# Editing a minibinder against a Flavobacterium DUF4251 protein

The target is a DUF4251 domain-containing protein from an unclassified Flavobacterium, and the sequence used may be just one domain of it.

Target sequence: MKTRMWILLFLSTLNTIGQNLEKLKSNTKKIYDANYTMDFEAVTELTYPSIVAQIGKEQFIAQLDANYQNDEFRMRLEIVNPTFSYSNIKKIESHSFCVISYKNPVRYFFENKLDGLSAPRRVALLKQTTLATDVIFEPKRNSISVKRNSKLIAVYDDNTNFQWMFFNFDDVGQRQLFYTTFNNNVKKELGL

The site spans helices, strands and loops, mixing acidic, basic and hydrophobic side chains. The 63-residue minibinder met it with two helices and their adjoining loops.

Starting binder: MFFPPGPENWSPAKRARRKKRLEEYLSFMARLVKKMGDELDEETKAEYEADKAYYKRVFGPLS

Modelled complex:
Amino acid sequence: MKTRMWILLFLSTLNTIGQNLEKLKSNTKKIYDANYTMDFEAVTELTYPSIVAQIGKEQFIAQLDANYQNDEFRMRLEIVNPTFSYSNIKKIESHSFCVISYKNPVRYFFENKLDGLSAPRRVALLKQTTLATDVIFEPKRNSISVKRNSKLIAVYDDNTNFQWMFFNFDDVGQRQLFYTTFNNNVKKELGL
Amino acid sequence: MFFPPGPENWSPAKRARRKKRLEEYLSFMARLVKKMGDELDEETKAEYEADKAYYKRVFGPLS
């Protein structure tokens, strides 16, 4: 009787852990797809609440839109179905965290034709600001390809209403807010 | 292809925003094609034609 009860409790716990991991993977795919299709309302819904609250929903969406298209360029994510690498889920106090790493190449298509002066300057700026492994100007497309590695930090807590929500570490402001929201022990434990 | 297949679950507001965003992109590409002409590669021109076809399929004729 006791042995059978412990087996059922153990199997129930494994099922709950499996369902939580599946929700993490589902939400990771959802936020990536939302960025890929420029569904910024969906990006906002999956962004850790304090980030959106800092500037408000409308301003947050406007900043996303400006990052993807403006008078100078159009930026597009290149991979339809990226391969995500998930860290172990770490529970630290009342929060659960997962560091998600993936290849996330993007392409910038420029409004004005880039020339021998402007192309190297744009390449240098993108190298400096994206931590890319490679930045390549393609004159026949009037575009710059940026091969970068990206991170999402997934958080599950009371503030997210117990759903997996994200910090996008490609964004300087979201990185900075993560470090001011959570203490140095969290940073250490996640290897950040 | 920047835009996935058809939008069965889009709200009217979301549909309108996505229509406007795609129109702005197509306008950008039309200007780029005009500025670069034959310097623009055929793959990029084909992507532009495909995006116009997507617009027609999802939103109707381009104005």

All structures and outcomes here were computed, so each verdict reflects a predicted interface rather than a measured affinity.

## Trial 1: p.Lys14Glu, p.Glu24Arg and p.Lys35Arg

In the binder's first helix, Lys14 formed a salt bridge with target Asp39, Glu24 hydrogen-bonded to target Gln69, and Lys35 engaged target Glu111 and Asn112. Against the starting design, the edits were predicted to leave binding about unchanged. The variant had no reliable pose to interpret, and the starting design remained the current lead.

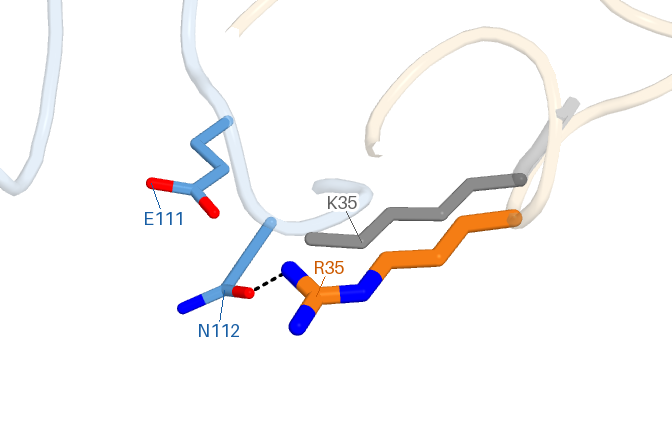
The p.Lys35Arg edit near target Glu111 and Asn112, with the old side chain gray, the new one orange and target residues blue. In every panel, a dashed line is a polar contact in that particular model; some don't hold up in repeat predictions, and the text doesn't count them.

## Trial 2: p.Phe2Arg, p.Lys14Ser and p.Glu24Ser

Phe2, in the binder's N-terminal loop, grazed target Tyr36 and Thr37, while Lys14 and Glu24 contacted target Asp39 and Gln69, respectively. For this variant, predicted binding improved greatly, and it became the current lead.

Ser24 now hydrogen-bonded to target Arg74, and binder Pro4 gained packing against target Tyr36 and Arg76. Arg2 and Ser14 only brushed target Arg76 and Asp39. A small hydroxyl side chain may suit the space beside Arg74, though this trial could not separate the edits.

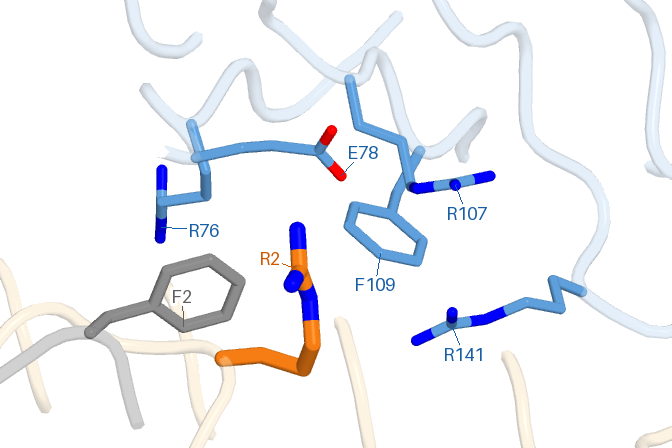
The p.Phe2Arg edit near target Arg76, Glu78 and Arg141, with the old binder laid onto the new pose.

## Trial 3: p.Tyr48Phe

Tyr48, in the binder's second helix, had no lasting contact with the target. With its hydroxyl removed, predicted affinity rose sharply, and the variant became the current lead.

Phe48 made no steady contact either. Elsewhere, binder Arg2 and Phe3 engaged target Tyr36 and Ser14 hydrogen-bonded to target Asp39, while Pro4 left target Arg76. Better packing within the binder is one possibility, but the contacts at position 48 did not explain the gain.

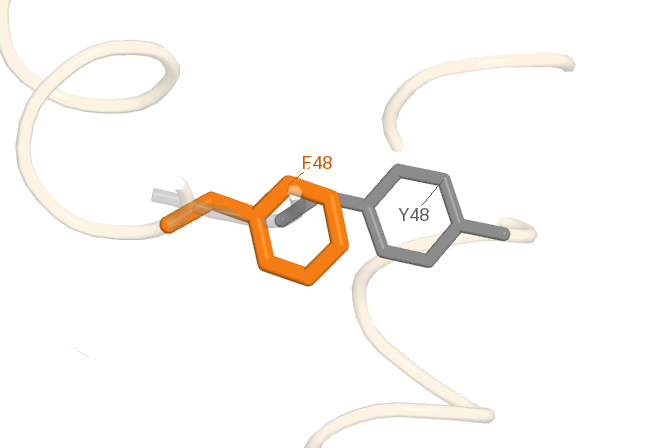
The p.Tyr48Phe edit, with no target residue close enough to draw.

## Trial 4: p.Arg21Asn, p.Glu47His and p.Asp51Gly

Binder Arg21, in the first helix, lay against target Met38 and Phe40, hydrogen-bonded to the Met38 backbone and bridged to Glu41 and Asp65. In the second helix, Glu47 paired with target Arg76 and Arg141, and Asp51 with Arg76. The predicted call was much worse, so the edits were dropped.

No dependable pose emerged. Removing complementary charges from both helices probably hurt, and glycine may also have destabilized its helix.

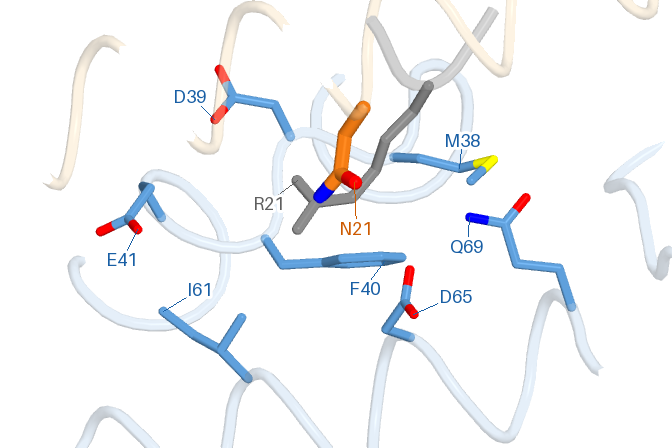
The p.Arg21Asn edit near target Met38, Phe40, Glu41 and Asp65.

## Trial 5: p.Arg21Glu, p.Leu32Met and p.Glu43Gln

Besides Arg21 and its acidic partners, this trial involved binder Leu32, which rested on target Phe109, and Glu43, which paired with target Arg141. Predicted affinity was severely compromised, and the current lead stayed.

Glu21 still touched target Met38 but put a negative charge near Asp65. Met32 lay against target Glu111 instead, and Gln43 hardly reached Arg141. Repulsion at position 21 was a plausible contributor, alongside the lost salt bridges.

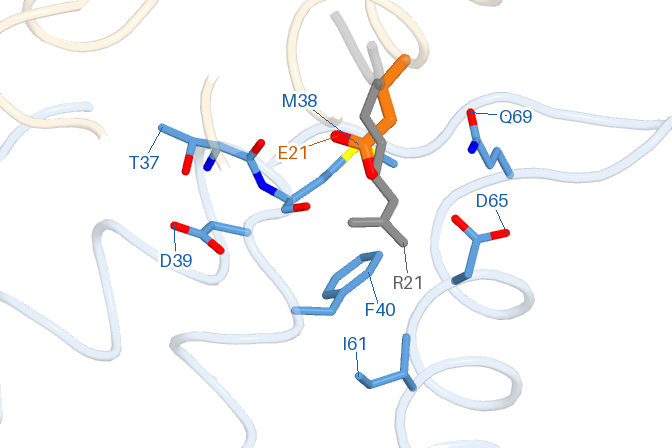
The p.Arg21Glu edit near target Met38, Phe40 and Asp65.

## Trial 6: p.Arg2Asp and p.Arg21Glu

Binder Arg2 touched target Arg76 and made a backbone hydrogen bond with Tyr36, while Arg21 bridged to target Glu41 and Asp65. Reversing both charges appeared to impair modelled binding badly, and neither edit was kept.

The model gave no trustworthy pose. The edit shared with the previous trial, p.Arg21Glu, was the natural suspect, although it was never tested alone.

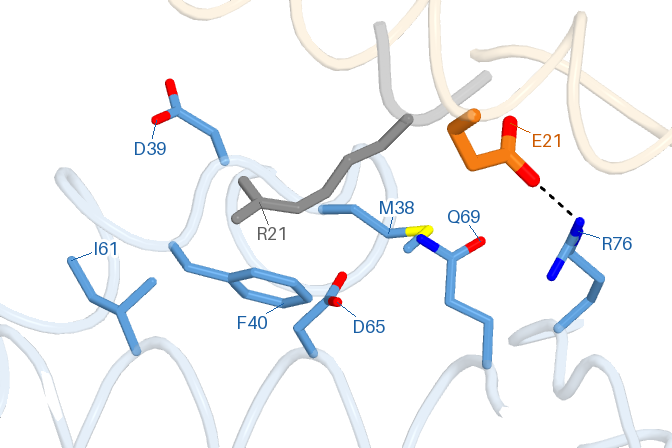
The p.Arg21Glu edit near target Asp39, Asp65 and Gln69.

## Trial 7: p.Glu39Asp and p.Ala53Glu

Binder Glu39, in the loop between the helices, paired with target Lys113, and Ala53 in the second helix had no steady target contact. Against the current lead, the edits were predicted to make a better binder, and both were carried forward.

The shorter Asp39 kept that salt bridge, and Glu53 stayed off the interface. Binder Pro4 gained target Asp33, while Phe3 lost target Arg76. Aspartate often suits turns, but the contacts offered no clear explanation.

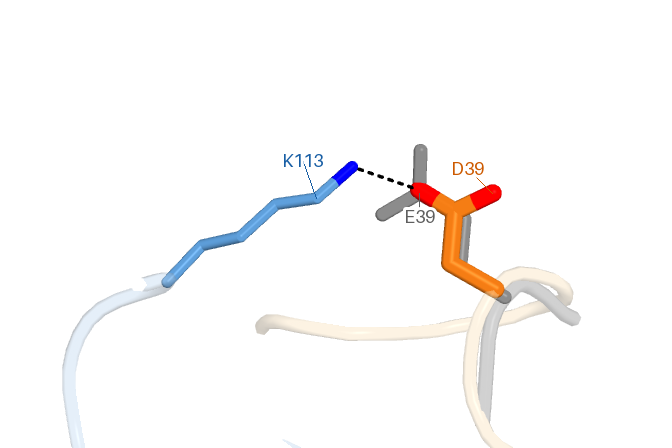
The binder's p.Glu39Asp edit beside target Lys113.

## Trial 8: p.Ser24Gln and p.Phe28Gln

Binder Ser24 hydrogen-bonded to target Arg74. One helical turn along, Phe28 nestled among target Glu72, Phe73, Arg74, Phe109, Phe110 and Glu111. For this variant, predicted binding deteriorated steeply, and it was set aside.

The pose shifted. Gln24 only skimmed target Gln69, and Gln28 hydrogen-bonded to Glu111 and the Asn70 backbone. Those polar contacts probably could not replace a buried aromatic ring and the bond to Arg74.

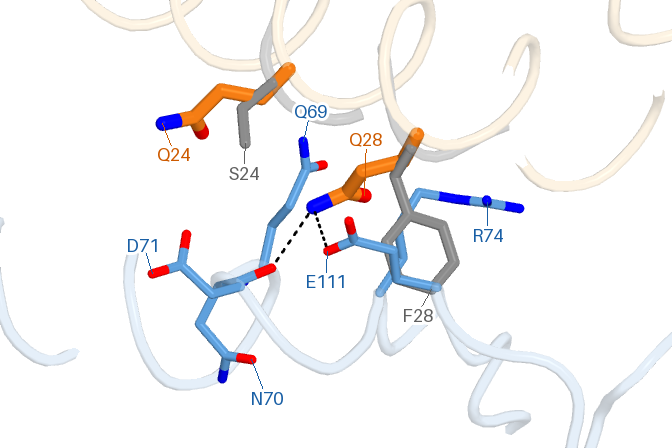
The p.Phe28Gln and p.Ser24Gln edits near target Gln69, Asn70, Arg74 and Glu111, with the old binder laid onto the new pose.

## Trial 9: p.Arg17Lys, p.Phe28Trp and p.Lys35His

Along the binder's first helix, Arg17 paired with target Asp39 and Glu41, Phe28 sat by target Phe109, and Lys35 engaged target Glu111 and Asn112. Expected affinity fell far below that of the current lead, which was retained.

No pose was convincing. Tryptophan may have been too bulky, histidine is mostly uncharged, and lysine spans paired acids less readily than arginine. Any of these could have contributed.

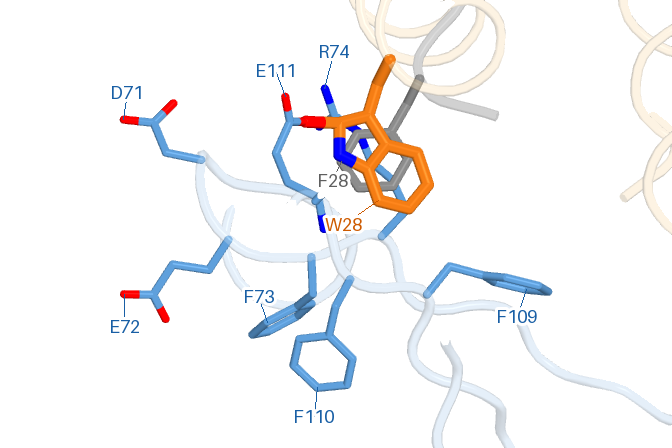
The p.Phe28Trp edit near target Phe73, Arg74, Phe109 and Phe110.

## Trial 10: p.Arg17Glu, p.Arg21Lys and p.Met29Ile

Binder Arg17 and Arg21 shared the acidic patch of target Asp39, Glu41 and Asp65, and Met29 leaned on target Phe109. The computed call was much worse, and the edits were discarded.

Glu17 and Ile29 made no steady target contacts. Lys21 kept target Met38, Phe40 and Asp65 but lost Glu41 and the backbone hydrogen bond. A thinner charge network was a likely cause, perhaps compounded by the loss of methionine's reach.

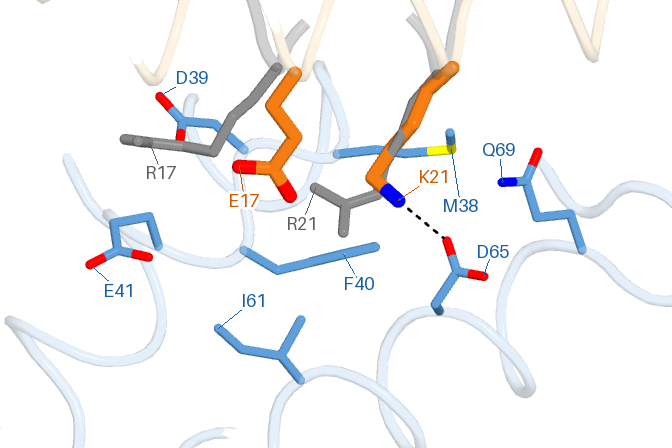
The p.Arg21Lys and p.Arg17Glu edits near target Asp39, Glu41 and Asp65.

## Trial 11: p.Arg18Gln

Binder Arg18, in the first helix, hydrogen-bonded to target Thr37, formed a salt bridge with Asp39 and lay against both. Predicted affinity was heavily compromised, leaving the current lead in place.

Gln18 made only a hydrogen bond to the Thr37 backbone, and binder Arg17 also lost its bridge to target Asp39. This lone edit showed that position 18 mattered, probably because arginine's reach and charge organized the contacts around that aspartate.

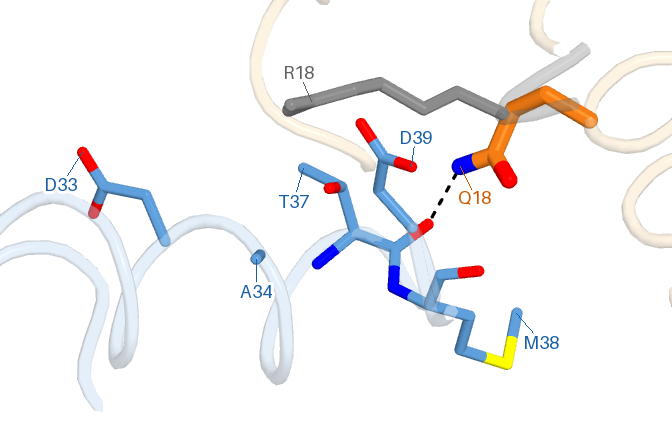
The p.Arg18Gln edit near target Thr37 and Asp39.

## Trial 12: p.Ser24Glu

This edit restored the binder's original glutamate where Ser24 hydrogen-bonded to target Arg74. It appeared to impair predicted binding and was not kept.

Despite its charge, Glu24 bonded to target Gln69 rather than Arg74. Binder Arg21 lost its hydrogen bond to the target Met38 backbone, and Phe28 lost target Glu72. Like glutamine earlier, glutamate may have been too long here, which suggests that serine supplied part of the gain in trial 2.

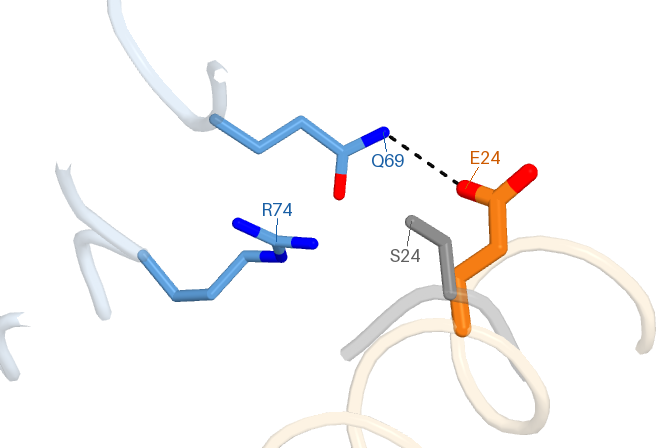
The p.Ser24Glu edit near target Gln69 and Arg74.

## Trial 13: p.Arg18Lys and p.Arg21Met

Binder Arg18 held target Thr37 and Asp39, while Arg21 combined packing with bridges to target Glu41 and Asp65. Against the current lead, the edits were predicted to make a far poorer binder, so both were dropped.

The pose moved. Lys18 bonded to the Thr37 backbone without bridging to Asp39, and Met21 touched target Met38, Phe40 and Gln69 but made no polar links. Charge alone at 18 and packing alone at 21 seemed, in combination, to be poor substitutes for arginine.

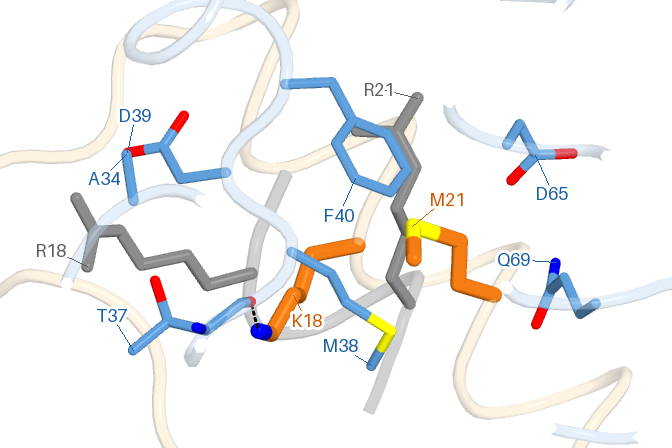
The p.Arg21Met and p.Arg18Lys edits near target Thr37, Asp39, Phe40 and Asp65.

## Trial 14: p.Lys35Trp

Binder Lys35, near the end of the first helix, formed a salt bridge with target Glu111 and hydrogen-bonded to Asn112. For this variant, predicted binding deteriorated greatly, and the current lead stood.

There was no reliable pose. This polar loop probably prefers a flexible cation to a neutral ring, consistent with the earlier arginine variant holding level and the histidine variant falling, though both carried other edits.

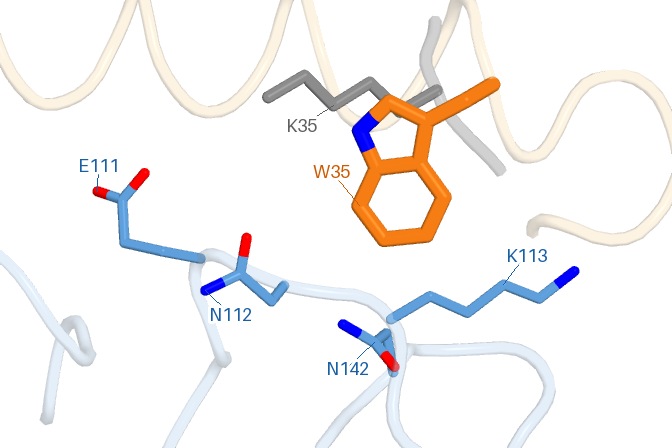
The p.Lys35Trp edit near target Glu111, Asn112 and Lys113.

## Trial 15: p.Phe3Val, p.Phe28Val and p.Glu47Asp

Binder Phe3 rested on target Tyr36, Phe28 sat between target Arg74 and Phe109, and Glu47 paired with target Arg76 and Arg141. Computed affinity fell sharply, and the edits were not adopted.

No credible pose was found. Each replacement was smaller, so lost packing and reach were plausible causes.

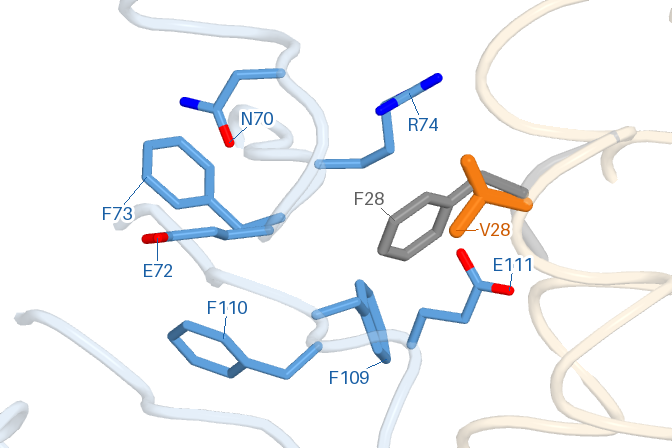
The p.Phe28Val edit near target Arg74, Phe109 and Phe110, with the variant laid onto the earlier design's pose.

## What the predictions favor

The best design came from trial 7 and carried p.Phe2Arg, p.Lys14Ser, p.Glu24Ser, p.Glu39Asp, p.Tyr48Phe and p.Ala53Glu. It was predicted to bind far better than the start, with a confidently modelled interface.

Final binder: MRFPPGPENWSPASRARRKKRLESYLSFMARLVKKMGDDLDEETKAEFEADKEYYKRVFGPLS

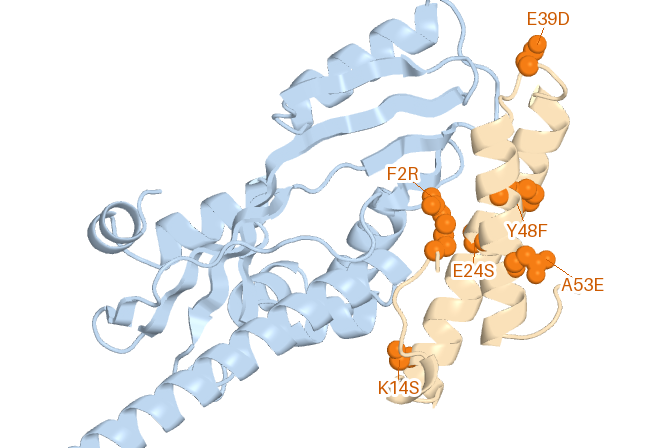
The final complex, with the target pale blue, the binder pale orange and side chains that differ from the start as orange spheres.

The predictions favor arginines at binder positions 17, 18 and 21, facing target Asp39, Glu41 and Asp65. They favor Phe28, supported by Met29 and Leu32, against the patch around target Phe109, with a small serine at 24 for target Arg74 and a flexible cation at 35 for target Glu111.

On the flanks, binder Phe3 and Pro4 cover target Tyr36, while acids at binder 39, 43, 47 and 51 meet target Lys113, Arg141 and Arg76. Phenylalanine is favored over tyrosine at binder 48, despite making no steady target contact.

The changes to avoid are replacing those arginines, resizing Phe28 or making it polar, lengthening Ser24, and putting a ring at 35. The evidence is firmest at positions 18, 24, 35 and 48, which were edited alone, while the rest depends on combined edits and modelled contacts.